# Side-chain edits in a minibinder against an Acinetobacter winged helix-turn-helix regulator

The site on this winged helix-turn-helix transcriptional regulator, from an unclassified Acinetobacter, posed a problem of mixed chemistry. Its helices presented leucines, isoleucines and exposed glycine backbone close to charged side chains, so a binder had to cover nonpolar surface while accommodating the polar groups around it. All structures and outcomes described here were computed, and none was tested experimentally.

Target sequence, possibly a single domain of the protein: MDIEQLGQIIGDKWQIQIIYYCGNEGLSFNELQEKLKISRSVLTRKLNRLVSLNIIRRENITAKFKKRAIYLISKEGNIFHKKIFELLLDSEPTY

Starting 80-residue minibinder: NKEKEEEKREIRRKDRKILRLQKRLFDSFFKDLVKELKKKYSKKEAKKKKKKLKRFFRRIMKKSKKDAFKDYEKELEAVN

Predicted structure:
Amino acid sequence: MDIEQLGQIIGDKWQIQIIYYCGNEGLSFNELQEKLKISRSVLTRKLNRLVSLNIIRRENITAKFKKRAIYLISKEGNIFHKKIFELLLDSEPTY
Amino acid sequence: NKEKEEEKREIRRKDRKILRLQKRLFDSFFKDLVKELKKKYSKKEAKKKKKKLKRFFRRIMKKSKKDAFKDYEKELEAVN
């Protein structure tokens, strides 16, 4: 991934949120839409971008007798997720 | 009217949080990339590439700031 692609991801408020949520667990399209509260068309475009850059990967699973897709952080995307998670922890007060 | 104003305040609060996160992410990645530049290139070339990288990140961050305080009427209409 080149530096322009890196900057475009960090500068996109929806893409950094997708990375944050997918870094902890696999999520379906509908689960991501619920967390972000954006239109299906916007979410589709952002997810397709992240999948094409190999930041997010799509897996098909069988749940409740139906096939469905879940979205997971990739090995390459985990670098982004770790930084987001660490920065969020650093801003929280500790007791 | 009250509900609409509270929704706007919540959106602005979330956008400010994300903007702060974006600033921190750019700073964190910038430090990592400068470290790699210093390993790979001569002192003179690493300094030149660092300057170029800083300009690029500054340009992207300026765009992110503009986006954070925009009225979201267009995006809300697209959801409906």
């Amino acid at each position: 991934m080149d530096i322009e692609q890196l900057g475009q991801i960090i500068g996109d408020k929806w893409q950094i949120q997708i990375i944050y949520y997918c870094g902890n667990e696999g999520l379906s399209f509908n689960e991501l839409q619920e967390k972000l509260k954006i239109s299906r068309s916007v979410l589709t475009r952002k997810l397709n971008r992240l999948v094409s850059l190999n930041i997010i990967r799509r897996e098909n699973i069988t749940a409740k007798f139906k096939k469905r897709a879940i979205y997971l952080i990739s090995k390459e995307g985990n670098i982004f997720h770790k930084k987001i998670f660490e920065l969020l922890l650093d801003s929280e007060p500790t007791y | 009217n009250k509900e609409k104003e509270e929704e706007k305040r919540e959106i602005r609060r979330k956008d400010r949080k994300i903007l702060r996160l974006q600033k921190r992410l750019f700073d964190s990645f910038f430090k990592d990339l400068v470290k790699e530049l210093k390993k790979k290139y001569s002192k003179k070339e690493a300094k030149k590439k660092k300057k170029k990288l800083k300009r690029f990140f500054r340009r992207i961050m300026k765009k992110s700031k503009k986006d954070a305080f925009k009225d979201y009427e267009k995006e809300l209409e697209a959801v409906n």

The binder met the target with two helices. Each design was made from the best one so far, called the parent, and compared with it. Edits always refer to binder residues.

## Design 1: D32L

D32, in the binder's first helix, formed a salt bridge with target K83. The design with leucine there ranked lower. L32 only grazed the lysine, and the loss of the charge pair probably explained the decline. The starting design remained the parent.

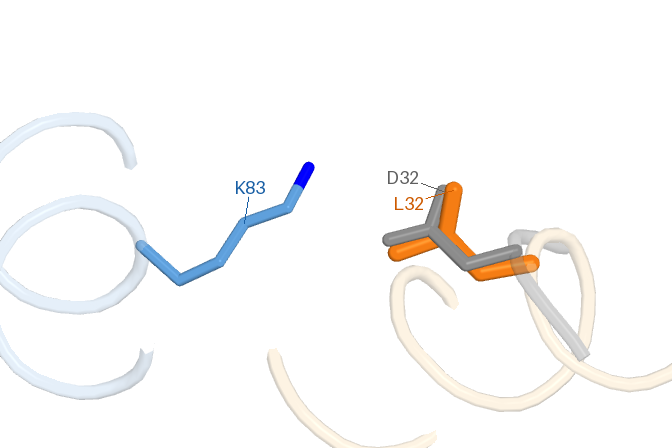
D32L beside target K83, with the old side chain in gray, the new one in orange and target residues in blue. The close-ups each come from a single predicted structure, whose polar contacts are dashed; the description keeps to bonds found in a majority of the models.

## Design 2: F56Q

F56, in the second helix, lay against target I3, E4 and G7. Replacing it with glutamine was predicted to strengthen binding, and this design became the parent. Q56 hardly reached I3, but binder F57 now packed on target I3 and L6, and binder I60 on I3. Removing the ring may have let these neighbors settle onto the target helix, although binder S64 lost a backbone hydrogen bond to target G11.

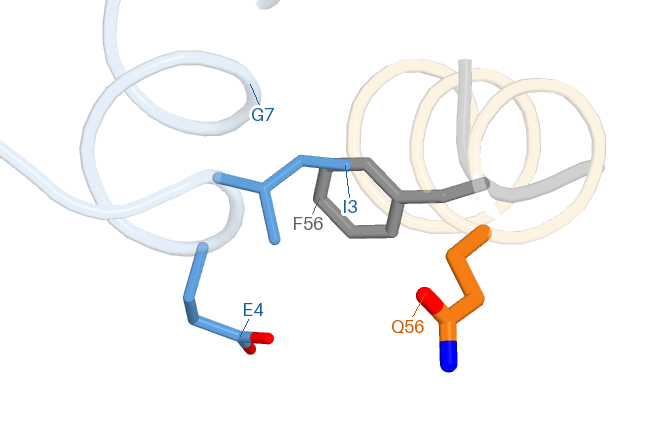
F56Q with target I3, E4 and G7.

## Design 3: L25F+D32N

L25, in the first helix, sat among target I10, I16, K83, I84 and L87, while D32 paired with K83. The combination ranked far lower and was dropped. No reliable binding pose emerged, so new contacts could not be assigned. A ring may have been too large for the leucine's enclosed site, but asparagine also removed the charge that paired with K83.

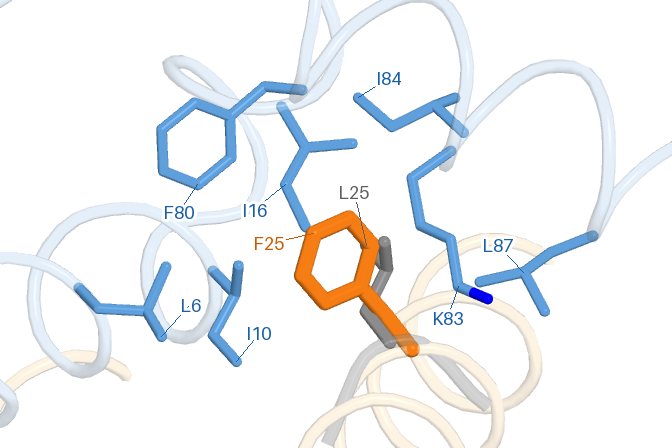
L25F with target I10, I16, K83, I84, L87 and nearby residues.

## Design 4: I60F+D71G

In the second helix, I60 covered target I3, E4, G7 and Q8, and D71 formed salt bridges with target R45 and K46. These edits were expected to reduce affinity and were not kept. F60 retained the contacts other than Q8, while G71 had no stable partner. The missing salt bridges, glycine's weak helix propensity or the ring's bulk could each have contributed.

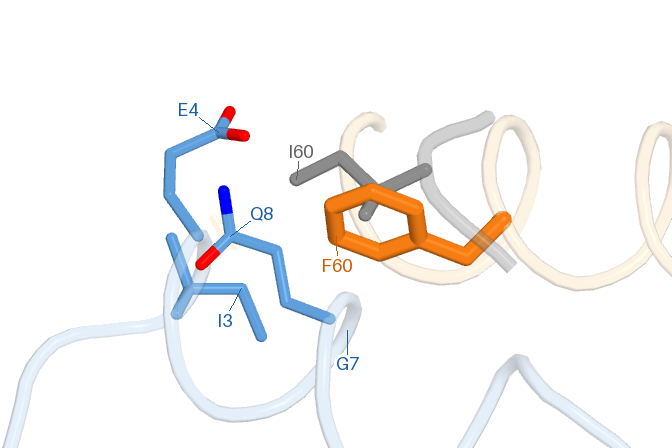
I60F with target I3, E4, G7 and Q8.

## Design 5: I18M+I60L

I18, in the first helix, touched target K13 and Q17, and I60 again lay over I3, E4, G7 and Q8. This design ranked higher and became the parent. M18 kept the isoleucine's partners and added target I16, whereas L60 rested on just I3 and G7. Binder D71 exchanged its salt bridge with target K46 for packing on K13. Methionine's reach may have helped, as may the greater helix propensity of both new residues, but neither edit was tested alone.

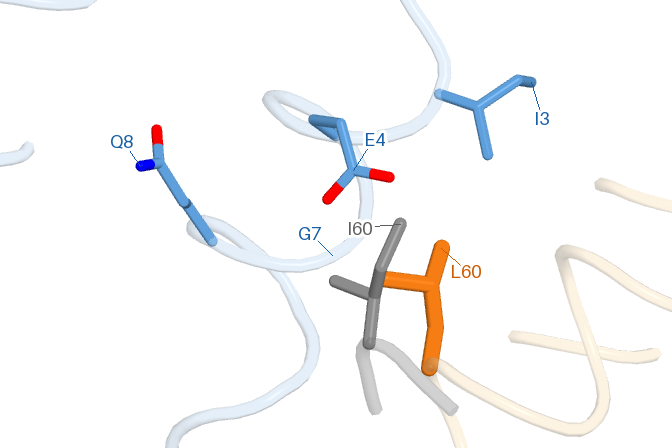
I60L with target I3, E4, G7 and Q8.

## Design 6: K17R+F57L

Binder K17, in the first helix, brushed target L88, and F57 packed on I3 and L6. The pair was predicted to be harmless but offered no gain, so the parent stood. R17 made no lasting contact, and L57 kept the ring's partners. Binder M61 gained packing on target G7 and I10 as binder F26 lost it on I10 and G11, changes that may have offset each other.

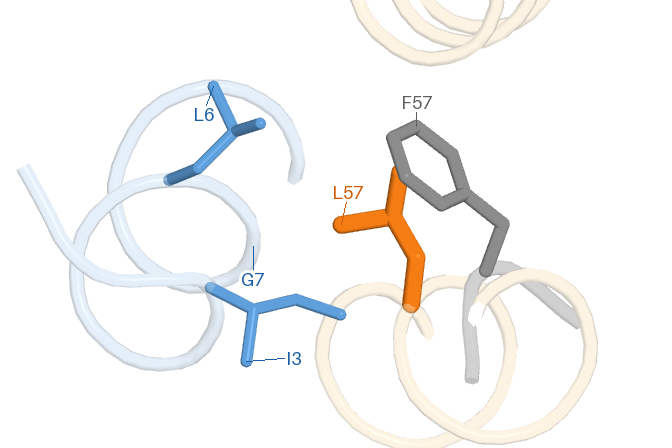
F57L with target I3, L6 and G7.

## Design 7: R20S

R20, in the first helix, had no persistent contact with the target. With serine in its place the design ranked about level with the parent, which was retained. S20 made no stable contact either, suggesting that this position contributed little to the interface.

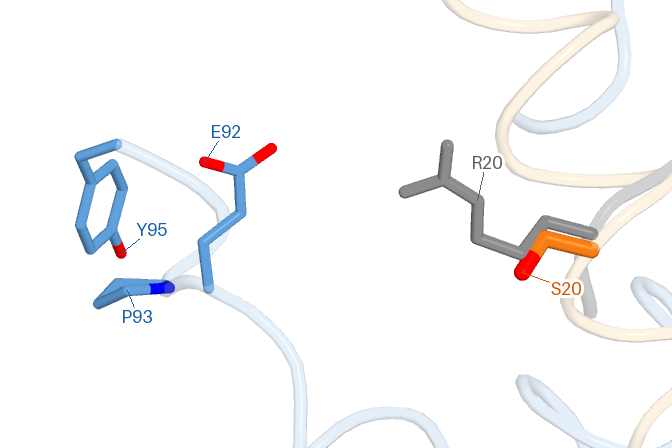
R20S with target E92, P93 and Y95.

## Design 8: A68G+D71Y

A68, in the second helix, had no regular target partner, and D71 rested against target K13. The edits were predicted to weaken binding substantially and were discarded. Yet Y71 hydrogen-bonded to target D12 and K46 and packed on W14 and K46, while G68 skimmed K13. These gains did not explain the outcome. Glycine may have destabilized the helix, and the salt bridge from binder R59 to target E4 was also lost.

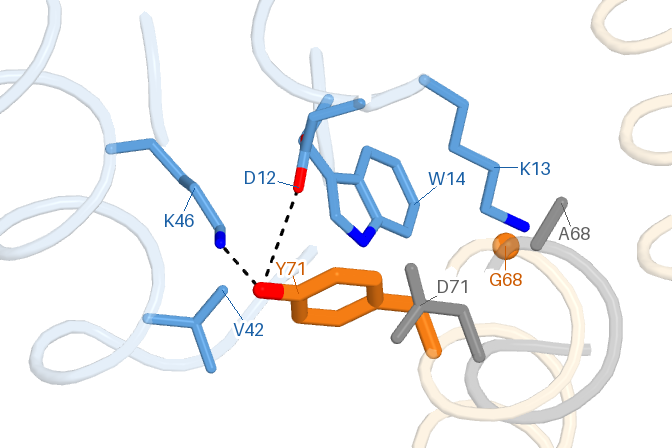
D71Y and A68G with target D12, K13, W14, V42 and K46.

## Design 9: L25F+F26M

L25 occupied its site among target I10, I16, K83, I84 and L87, and the adjacent F26 lay on I10 and G11. This design ranked far below the parent and was not pursued. As in design 3, the binder could not be placed with confidence. L25F was common to both, which suggested that the site could not accept a ring, although the edit was never isolated.

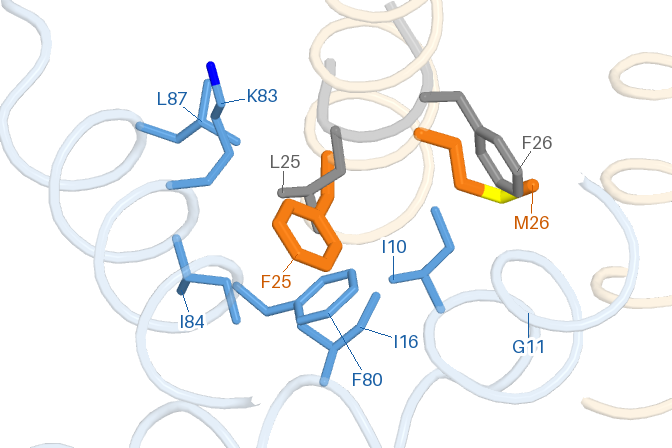
L25F and F26M with target I10, G11, I16, K83, I84, L87 and nearby F80.

## Design 10: Q22M+F26R

Q22, in the first helix, hydrogen-bonded to the backbone of target I10 and G11 and touched I16, while F26 covered I10 and G11. The pair was expected to reduce affinity sharply, leaving the parent in place. M22 packed on target G11, K13 and I16 but could not replace the amide's hydrogen bonds, and R26 scarcely met I10. The design thus gave up both a polar anchor and a nonpolar cover, either of which could have mattered.

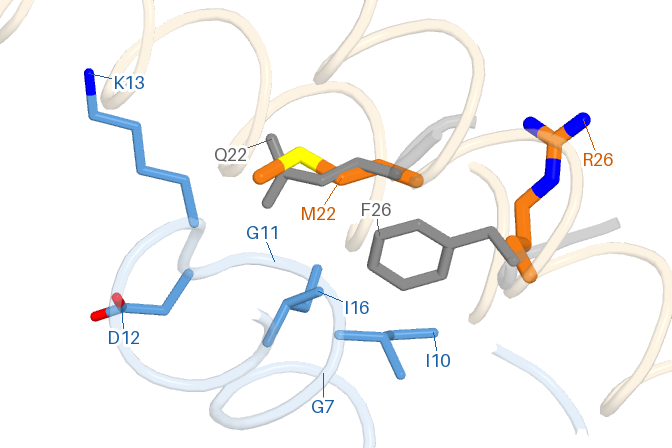
Q22M and F26R with target G7, I10, G11, D12, K13 and I16.

## Design 11: L53F+A68G

L53, in the second helix, packed on target I3, whereas A68 had no steady partner. Together the edits were predicted to be very harmful, and neither was kept. F53 reached L6 as well as I3, and G68 still lacked a partner. The binder shifted, with F26 leaving target I10 and G11 and F29 leaving I10 and gaining M1. The larger ring may have displaced the binder, though A68G had now appeared in two designs that ranked much lower.

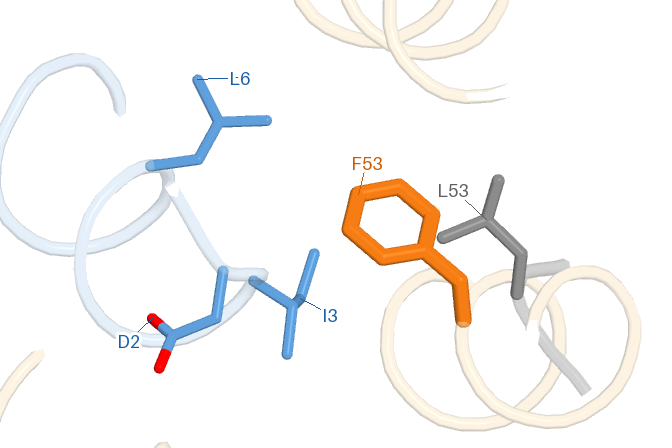
L53F with target D2, I3 and L6.

## Design 12: D67N+D71Q

In the second helix, D67 made no sustained target contact, and D71 lay against target K13. The change to two amides was expected to enhance affinity, and this design became the parent. N67 hydrogen-bonded to the backbone of target G11, while Q71 hydrogen-bonded to D12 and stayed on K13. Unlike aspartates, amides can donate hydrogen bonds and carry no charge to repel D12, which plausibly accounted for their joint benefit.

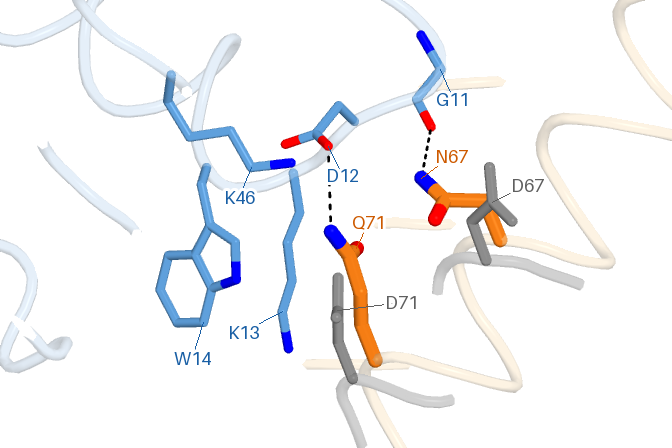
D71Q and D67N with target G11, D12, K13, W14 and K46.

## Design 13: L21G+S64K

L21, in the first helix, packed on target L87 and L88, and S64, in the second, lightly touched I10 and G11. The design ranked much lower and was set aside. G21 kept only a faint contact with L88. K64 packed on G11, but the hydrogen bonds made by binder N67 and Q71 disappeared. Glycine probably left the target leucines uncovered, and the lysine may have crowded the polar contacts.

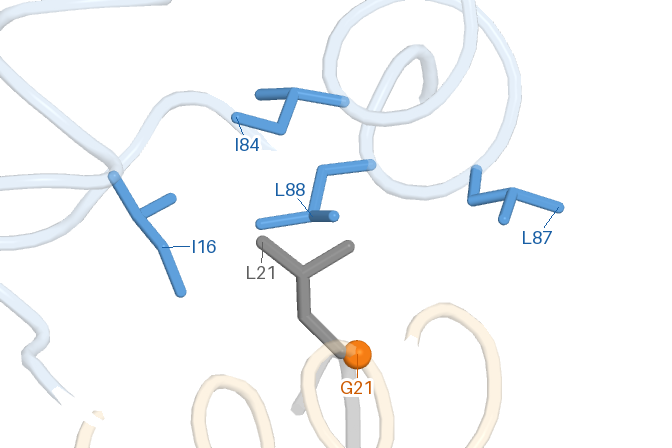
L21G with target I16, I84, L87 and L88.

## Design 14: F29L+N67R

F29, in the first helix, nestled among target L6, I10, I79, F80 and K83, and N67 bonded to the G11 backbone. These edits were predicted to weaken binding, so the parent was kept. The smaller L29 no longer reached I79. R67 formed a salt bridge with target D12 but came close to the like charges of K46 and R49, and binder Q71 lost its bond to D12. Reduced packing and repulsion may have outweighed the new charge pair.

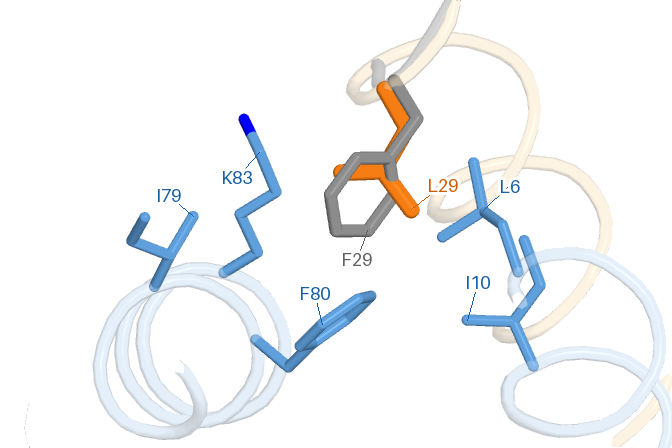
F29L with target L6, I10, I79, F80 and K83.

## Design 15: R24E+L33F

In the first helix, R24 leaned on target L87 and L33 just reached I3. Expected affinity was essentially unchanged, and the edits were not carried forward. E24 still packed on L87, suggesting that this contact depended on the side chain's carbons more than its charge. F33 added packing on I3 and L6 without a net benefit.

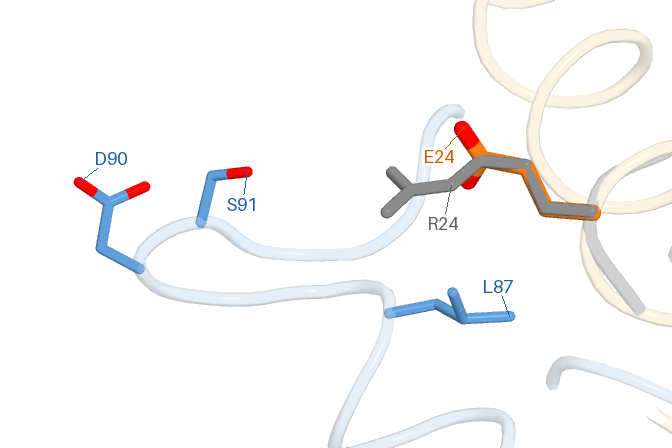
R24E with target L87, D90 and S91.

## Design 16: L21F+L60M

L21 covered target L87 and L88, and L60 lay along I3, E4 and G7. The design ranked about the same as the parent and did not replace it. F21 extended to I84, and M60 kept I3 and G7, while binder M18 lost target I16 and binder F29 lost I79. Both positions appeared to tolerate these alternative nonpolar side chains, with gains and losses roughly balanced.

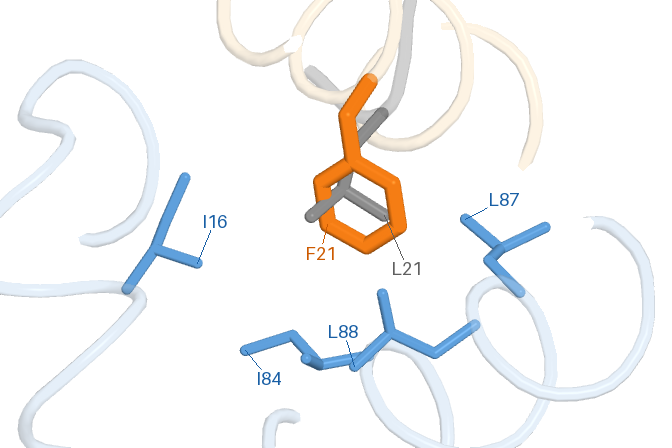
L21F with target I16, I84, L87 and L88.

## Design 17: S28E+F29Y

S28, in the first helix, hydrogen-bonded to and packed on target K83, next to F29 in its largely nonpolar pocket. The pair was predicted to be harmful and was dropped. E28 packed on L87 instead of forming a salt bridge with K83. Y29 lost I79, and binder N67 and Q71 lost their hydrogen bonds. The tyrosine hydroxyl may have fitted the pocket poorly, but its effect could not be separated from the loss of the serine.

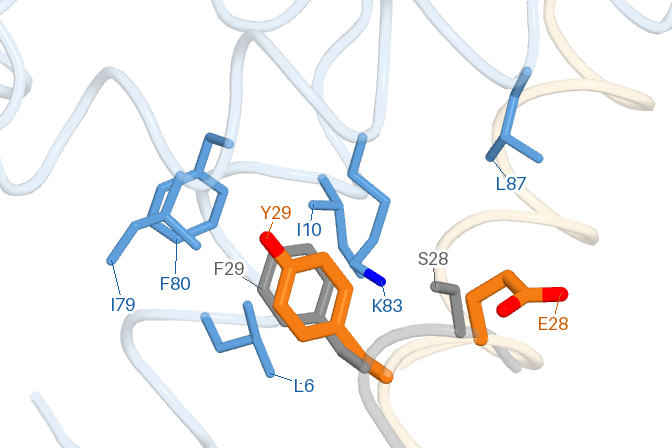
F29Y and S28E with target L6, I10, I79, F80, K83 and L87.

## Design 18: F26W+F29Q

In this parent F26 rested on target G7 and I10, and F29 contacted L6, I10, I79, F80 and K83. The edits were expected to reduce affinity greatly and were not adopted. W26 kept its predecessor's partners, but Q29 held only L6 and I10, and binder S28 came away from K83. A polar amide was probably a poor filler for this pocket, although the bulkier tryptophan may also have contributed.

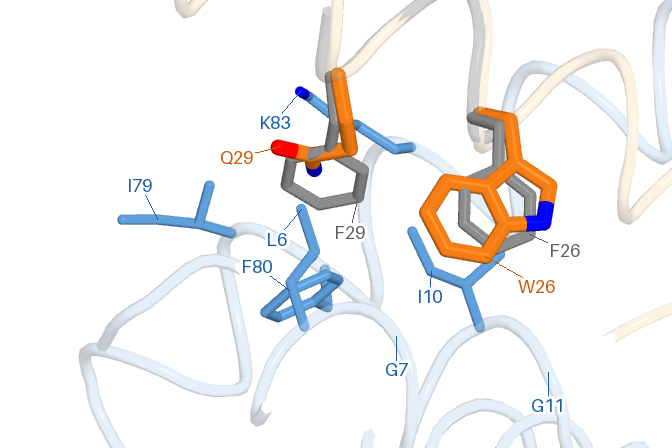
F29Q and F26W with target L6, G7, I10, G11, I79, F80 and K83.

## Design 19: M18L+L60F

M18 reached target K13 and I16, and L60 packed on I3, E4 and G7. This design ranked far lower, and the parent stood. The shorter L18 lost I16. F60 kept the leucine's partners, but the salt bridge from binder R59 to target E4 and the bond from binder N67 to G11 were gone. Here and in design 4, a ring at position 60 may have held the helix away from the target, though it was never the only edit.

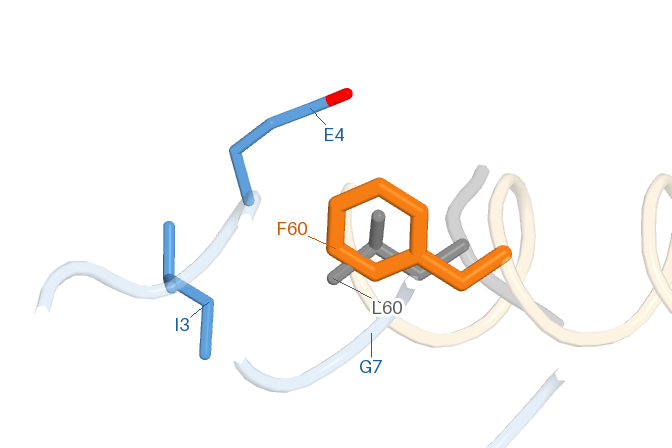
L60F with target I3, E4 and G7.

## The final design

Design 12, carrying I18M+F56Q+I60L+D67N+D71Q, was the best overall. It ranked far higher than the starting design, and its interface was predicted with confidence.

Final sequence: NKEKEEEKREIRRKDRKMLRLQKRLFDSFFKDLVKELKKKYSKKEAKKKKKKLKRQFRRLMKKSKKNAFKQYEKELEAVN

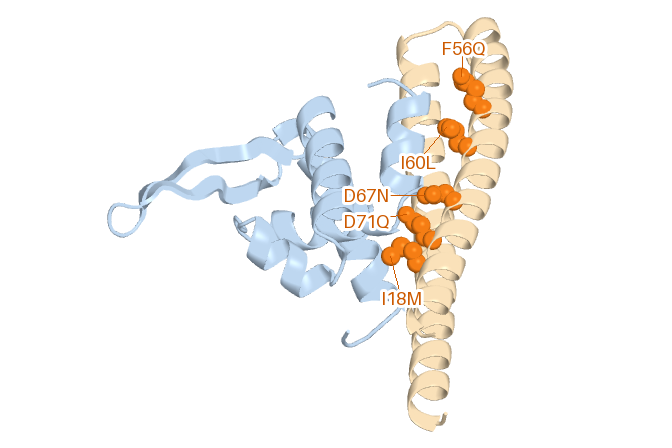
The final complex, with the target in pale blue, the binder in pale orange and side chains that differ from the start as orange spheres.

## What the predictions favored at this site

The predictions favored a closely fitted nonpolar core on the binder's first helix. L25 sat among target I10, I16, I84 and L87, F26 covered G7 and I10, and F29 filled the pocket beside L6, I79 and F80. Every design that altered one of these three binder residues ranked lower, though always with a second edit present. Leucine or phenylalanine suited position 21, over target L87 and L88, and methionine at 18 reached I16. On the second helix, the surface around target I3 and G7 suited leucine at 53, leucine or methionine at 60, and glutamine over phenylalanine at 56.

Around this core, the favored polar groups had specific partners. Amides at binder positions 22, 67 and 71 bonded to the target's I10 backbone, G11 backbone and D12, respectively. Binder S28 and D32 engaged target K83, and binder R59 and E75 paired with target E4 and K13. Binder positions 17, 20, 24, 33 and 57 tolerated the changes tried.

Mostly on the evidence of paired edits, the predictions argued against rings at 25, 53 and 60, glycine within the helices, and arginine at 67 near target K46 and R49. Removing the acid at 32 was also disfavored. Additional contacts alone did not ensure a higher rank, and the predictions tended to favor side chains that fitted without dislodging their neighbors.